Researcher: The target is a YCII-related domain-containing protein.

Target sequence: MEIQGAPVFVINLILTENTDEKTAAEHLAAHRAWFSSHVEKGDFVLVGPRRDRERAGIIISRVTSREALDEILSEDVYFPSGAAYEVMEFTAVQGIPAVAGLLER

Starting minibinder: SPGDTLEQRLAKLLALRRRLKRRSRERMVELNAAIAAVRRAMEEQGPEHPELRAKLARLLIIKKAAIEGFRVNMKAVMEMIKEVREAMAQ

Modelled complex:
Amino acid sequence: MEIQGAPVFVINLILTENTDEKTAAEHLAAHRAWFSSHVEKGDFVLVGPRRDRERAGIIISRVTSREALDEILSEDVYFPSGAAYEVMEFTAVQGIPAVAGLLER
Amino acid sequence: SPGDTLEQRLAKLLALRRRLKRRSRERMVELNAAIAAVRRAMEEQGPEHPELRAKLARLLIIKKAAIEGFRVNMKAVMEMIKEVREAMAQ
Repeated sequence: MEIQGAPVFVINLILTENTDEKTAAEHLAAHRAWFSSHVEKGDFVLVGPRRDRERAGIIISRVTSREALDEILSEDVYFPSGAAYEVMEFTAVQGIPAVAGLLER
Repeated sequence: SPGDTLEQRLAKLLALRRRLKRRSRERMVELNAAIAAVRRAMEEQGPEHPELRAKLARLLIIKKAAIEGFRVNMKAVMEMIKEVREAMAQ
């Protein structure tokens, strides 16, 4: 089966930064502005904190390539060492109507 | 990566530094253009237009965050480069 369309990326973001409260608050604000700007641009489909682990979040992204994604991740205030970014890539084969835009075409 | 020599690690970090600079420049051009467009719209439609004022405020927050992110990221990468170079000098 030939896979078509842009990949869907899953980013498991684990915060590793350890700093004072004021700096941490400033960095969190910058981080939130960063991912919100990419949600507005359509680069990030879903963003949210993990419920099973503190200081961790999930980003679901649809961009043209892993290289494009890596460019976007490099803008995050936690990059490269303030967070770990585990990236997985898949093709959306089936989904409910709410996410039909992620399906392969 | 575990298999990289110090020279390979340095080369990757220097490439990363170049990418950070290029991405920051590109993003600043985009953000400044968006800010300028909103300011022109406010001149045409009135400086008190609530939706345009909100959009401008949001763009300025995003720009501030991008500047902070670049500063922090560059500091981290430069520290990593320094560490590798010191290791190579041993």

Modeller: All structures and binding outcomes here are predicted rather than measured.

Researcher: What does N73Q, in the binder's second helix, do?

Modeller: The modelled interaction gets much stronger, and this variant becomes the current lead. N73 hydrogen-bonds to the target backbone at S74 and D76. Glutamine keeps both bonds, adds one to the backbone of target F79, and packs against target V77 instead of F79. Its extra methylene probably lets the amide reach further along this loop. Binder R19 also gains a bond to the backbone of target D70.

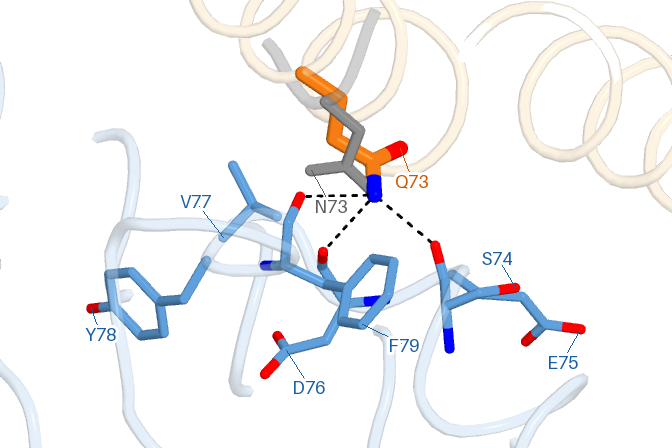
N73Q beside target S74 to F79, with the old side chain gray, the new one orange and target residues blue. Here and below, any dashes link polar atoms that lie close in one sampled model; the text counts only contacts that most of the models share.

Researcher: And R23Y, in the first helix?

Modeller: It underperforms badly in silico. Binder R23 lies against target E71 and E75 and forms a salt bridge with E75. With tyrosine, no reliable binding arrangement emerges, plausibly because this acidic patch needs a positive partner.

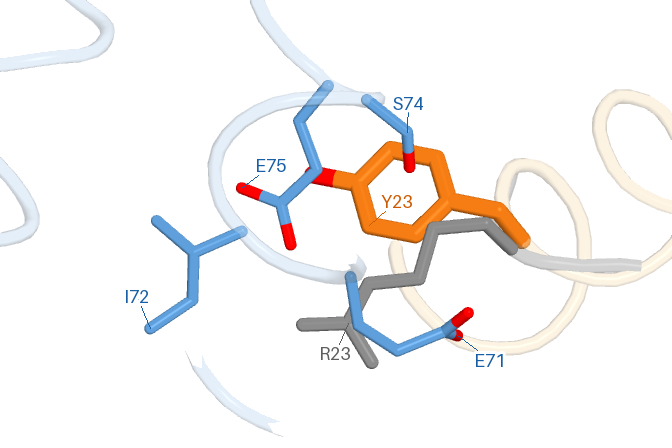
R23Y overlaid on the lead's pose, near target E71 and E75.

Researcher: What about A76M, in the second helix?

Modeller: That replacement is predicted to be beneficial and is carried forward. Alanine only grazes target S81, whereas methionine settles against Y78, P80 and S81 of the target loop. A long, flexible, nonpolar side chain seems to cover surface that a methyl group cannot reach.

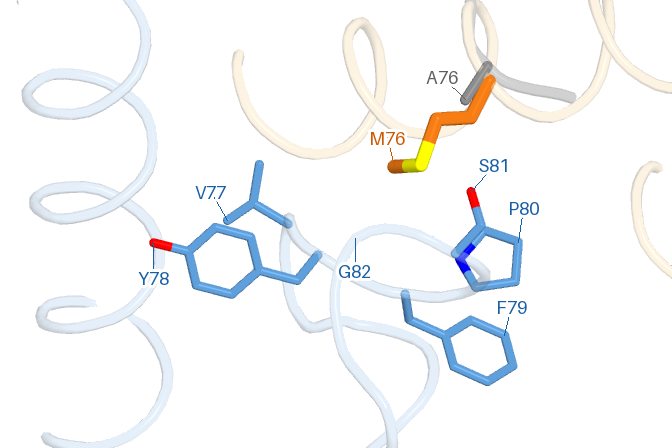
A76M with target Y78, P80 and S81.

Researcher: Suppose R19H and R23Y come together in the first helix.

Modeller: The modelled interaction becomes far weaker. In the current lead, binder R19 and R23 form salt bridges with target E71 and E75, respectively. The variant has no dependable pose, perhaps because both charges are largely gone. R23Y is already damaging alone, so histidine's share is unclear.

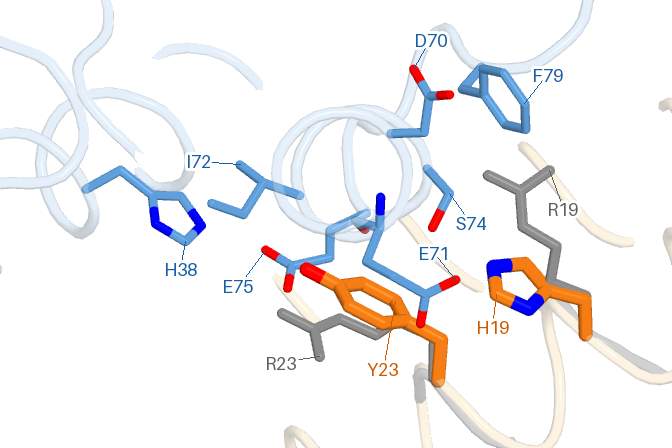
R19H and R23Y overlaid on the lead's pose, near target D70, E71 and E75.

Researcher: How does V72I, in the second helix, fare?

Modeller: It underperforms the current lead in silico. Isoleucine touches target H27 and V77 just as valine does, but packing is lost elsewhere, including binder A65 on target A30 and binder M76 on target Y78. The added methyl group may nudge the helix out of place.

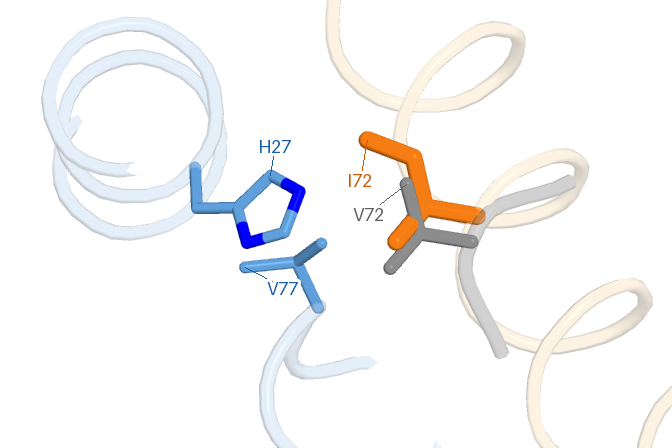
V72I with target H27 and V77.

Researcher: What happens with R19Q?

Modeller: It is predicted to be strongly deleterious. Arginine bonds to the backbone of target D70 and pairs with target E71; with glutamine, the binder cannot be placed with confidence. Glutamine can donate hydrogen bonds but is shorter and neutral, suggesting that charge or reach matters here.

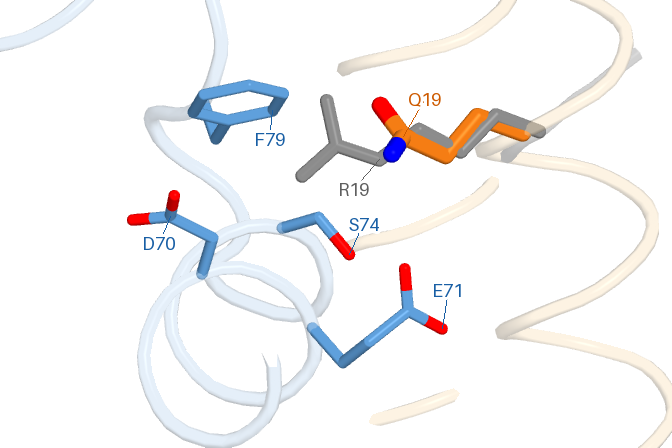
R19Q overlaid on the lead's pose, near target D70 and E71.

Researcher: And Q73R with M76R?

Modeller: The pair underperforms by a wide margin in silico. Binder Q73 and M76 hold the target loop through backbone hydrogen bonds and packing, and two arginines leave no convincing pose. Bulky positive groups may suit that loop poorly, though this trial cannot separate their effects.

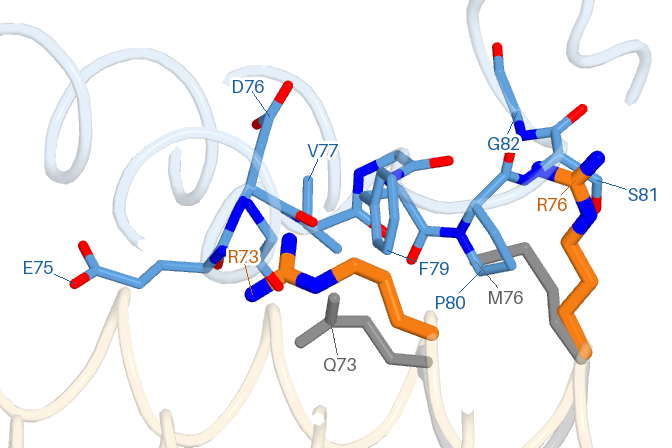
Q73R and M76R overlaid on the lead's pose, along target S74 to G82.

Researcher: What if Q73R comes with L16V, in the first helix?

Modeller: The modelled interaction weakens sharply. Binder L16 normally rests on target F79 and P80, while Q73 bonds to the nearby target backbone. The variant sits differently, and neither new residue keeps a stable contact. Either replacement, or both, could be responsible.

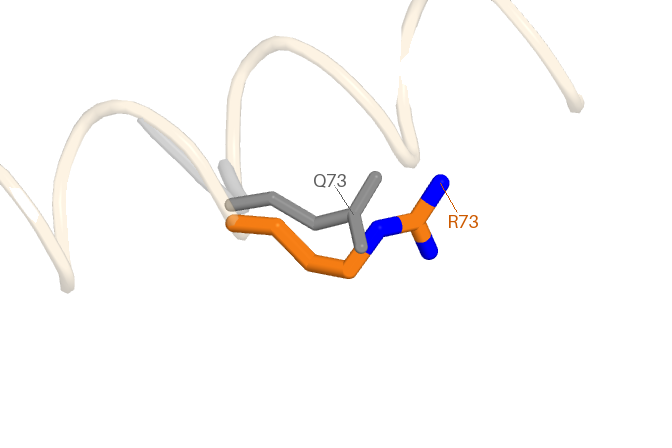
Q73R with the earlier binder overlaid on the variant's pose, and no target residue near enough to draw.

Researcher: What does M76R do alone?

Modeller: The prediction is strongly deleterious. Methionine packs against target Y78, P80 and S81, and arginine is enough to leave the pose uncertain. Both side chains are long and flexible, so the likely cost is putting a charge against the target's tyrosine and proline rings.

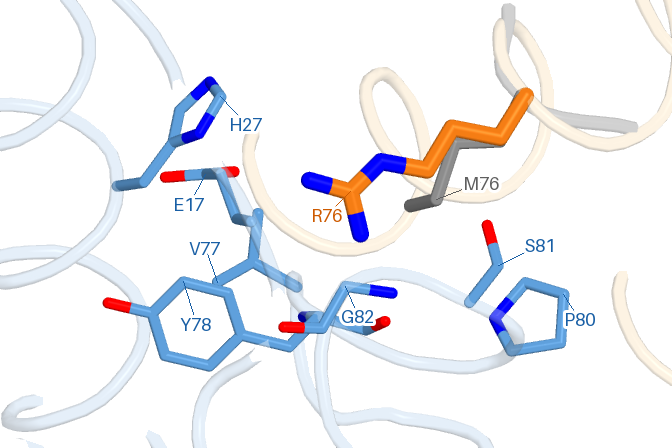
M76R overlaid on the lead's pose, near target Y78, P80 and S81.

Researcher: How about V72L?

Modeller: It greatly underperforms in silico. Leucine still meets target H27 and V77, but three contacts disappear: binder Q73 with target V77, binder M76 with target Y78, and binder V77 with target P80. Its shape may disturb how the helix lies along the loop.

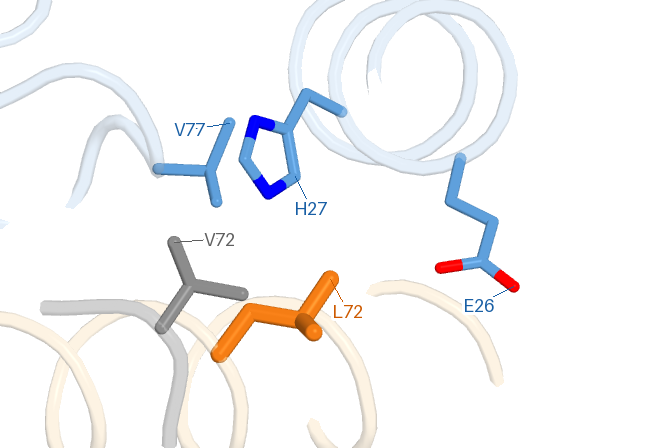
V72L with target E26, H27 and V77.

Researcher: And V72F?

Modeller: The modelled interaction gets weaker, though less so than with leucine. The ring keeps valine's contacts with target H27 and V77, while binder M76 loses target Y78. All three larger residues cost that contact, which suggests valine fits best, but size alone does not explain their order.

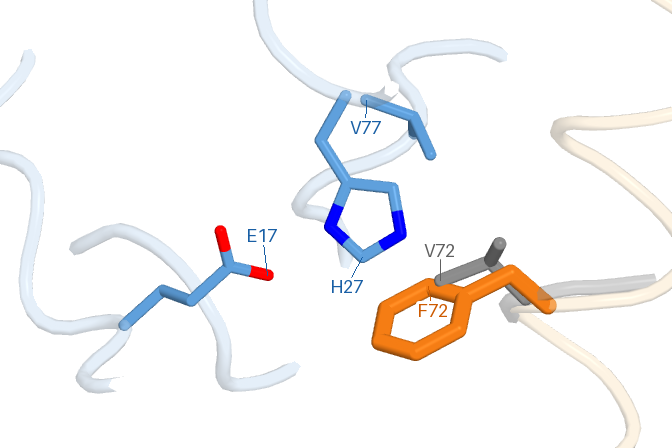
V72F with target E17, H27 and V77.

Researcher: What comes of L16Y plus R58N?

Modeller: Together they are predicted to be highly deleterious. Binder L16 packs against target F79 and P80, and R58, in the binder's second helix, pairs with target E40. No trustworthy pose remains. Crowding by tyrosine and loss of the salt bridge are both possible causes.

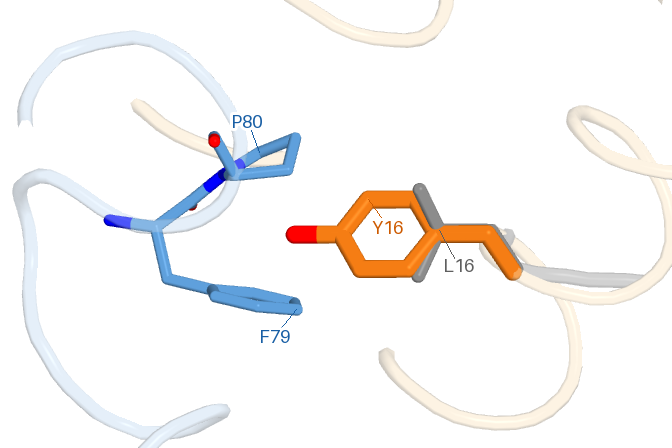
L16Y overlaid on the lead's pose, near target F79 and P80.

Researcher: And G69S with M78G, both in the second helix?

Modeller: This variant outperforms the current lead in silico, so both replacements are kept. Binder G69 only brushes target V77, whereas serine packs against it. Binder position 78 has no lasting target contact before or after. Meanwhile, binder M76 shifts from target Y78 to F79, and binder Q73 loses its packing on target V77. Serine may fill a small gap, but neither replacement is tested alone.

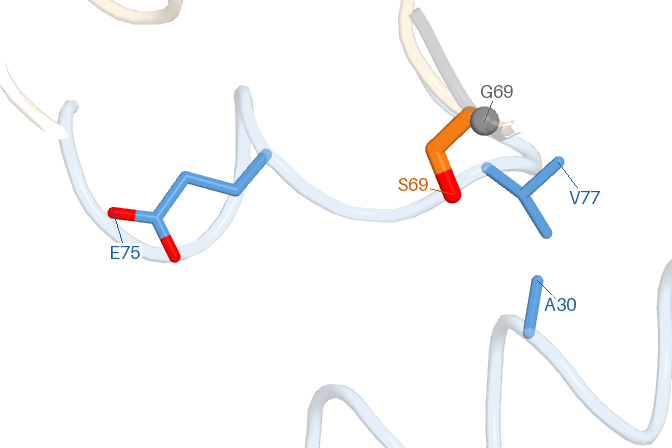
G69S with target A30, E75 and V77.

Researcher: What does R22L do in the first helix?

Modeller: It is predicted to be neutral, and the current lead stands. Arginine forms a salt bridge with target E71, while leucine makes no persistent contact. That bridge appears dispensable, perhaps because it lies exposed to water.

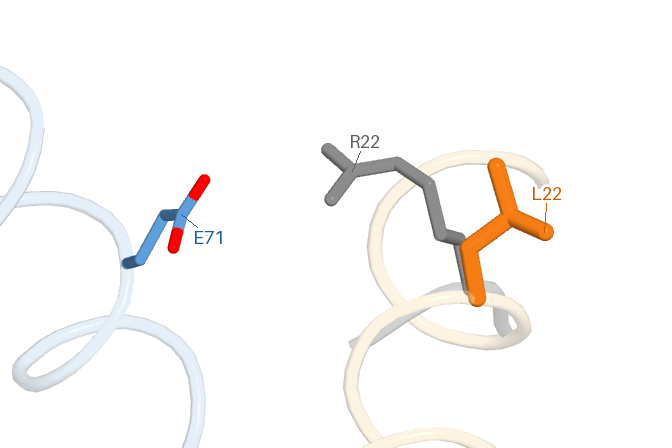
R22L with target E71.

Researcher: And E30D, further along that helix?

Modeller: The modelled interaction is essentially unchanged, so glutamate stays. Aspartate, one methylene shorter, loses the salt bridge to target K41, which suggests that this pairing contributes little.

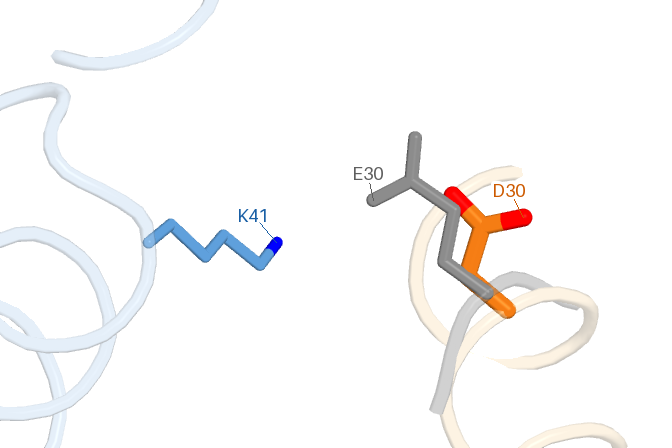
E30D with target K41.

Researcher: How do E26K and M76F on the binder fare together?

Modeller: They underperform in silico. Lysine removes a negative charge near target E71 but finds no steady partner, and binder R22 loses its bridge to that glutamate. Phenylalanine touches target Y78, P80 and G82, where methionine touches F79, P80 and S81. A rigid ring may follow the loop less well, but the two effects cannot be separated.

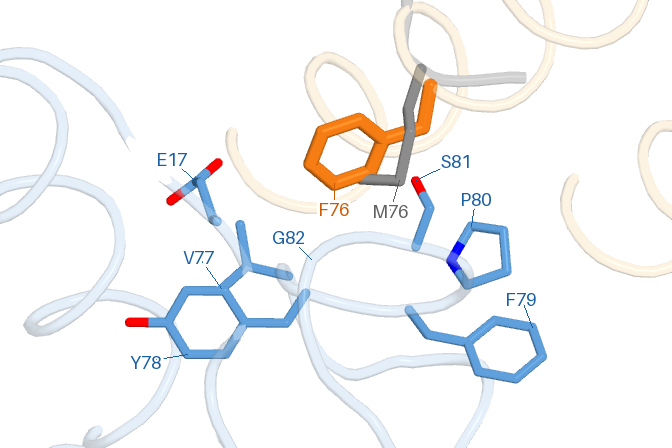
M76F beside target V77 to G82.

Researcher: What about R23E?

Modeller: The modelled interaction gets far weaker. Binder R23 bonds to the backbone of target E71, packs against both E71 and E75, and forms a salt bridge with the latter. Glutamate gives no reliable pose. Like tyrosine it removes the positive charge, and it probably adds repulsion.

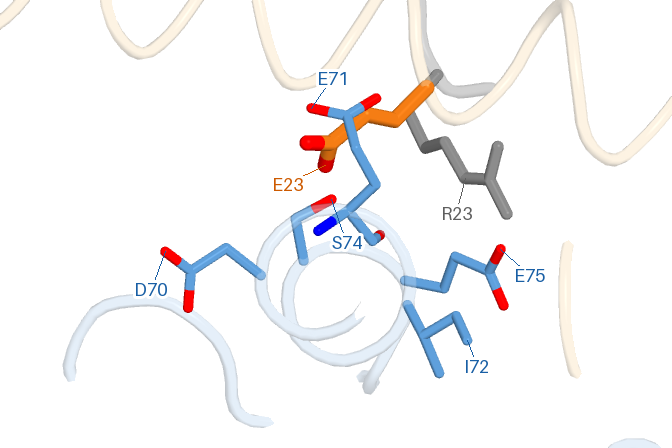
R23E overlaid on the lead's pose, near target E71 and E75.

Researcher: And S24A with Q73N?

Modeller: That combination is predicted to be severely deleterious. Binder S24, in the first helix, has no regular target contact, whereas Q73 bonds to the target backbone at S74, D76 and F79. The variant's placement is uncertain. Shortening the amide side chain is the likelier cause, given the N73Q trial, although S24A may contribute.

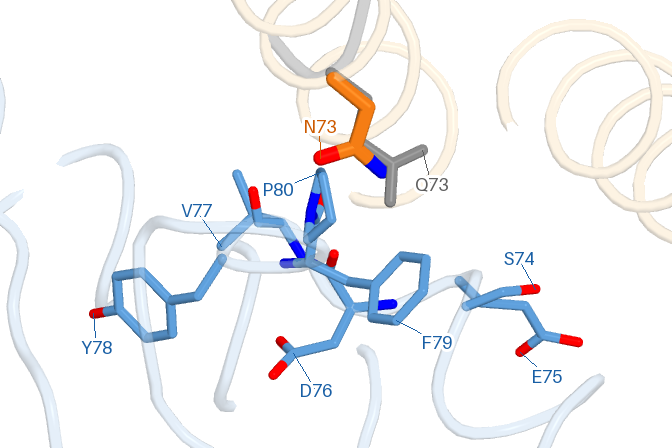
Q73N overlaid on the lead's pose, near target S74, D76 and F79.

Researcher: Which design ranks highest overall?

Modeller: The one carrying G69S, N73Q, A76M and M78G. It far outperforms the start in silico, with a confidently predicted interface.

Its sequence: SPGDTLEQRLAKLLALRRRLKRRSRERMVELNAAIAAVRRAMEEQGPEHPELRAKLARLLIIKKAAIESFRVQMKMVGEMIKEVREAMAQ

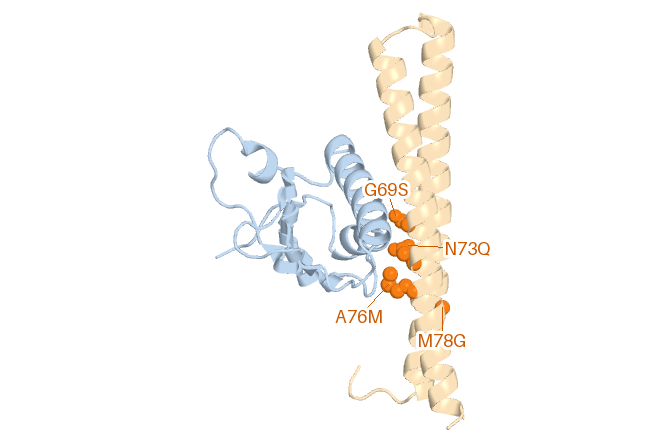
The final complex, with the target pale blue, the binder pale orange and side chains that differ from the start as orange spheres.

Researcher: What does this target want from a binder?

Modeller: The predictions favor a close fit to the target's S74 to S81 stretch. On the binder, that means glutamine at 73 for backbone hydrogen bonds, flexible nonpolar methionine at 76, and compact valine at 72. Leucine at 16 and serine at 69 also appear helpful, though their evidence comes only from paired replacements.

The predictions also favor positive charge facing target E71 and E75, from arginines at binder positions 23 and 19, although R19 shows no steady contact in the final model. The salt bridges from binder R22 and E30 each seem optional. On the binder, avoid neutralizing R19 or R23, reversing the charge at 23, enlarging V72, shortening Q73, or placing arginine at 76.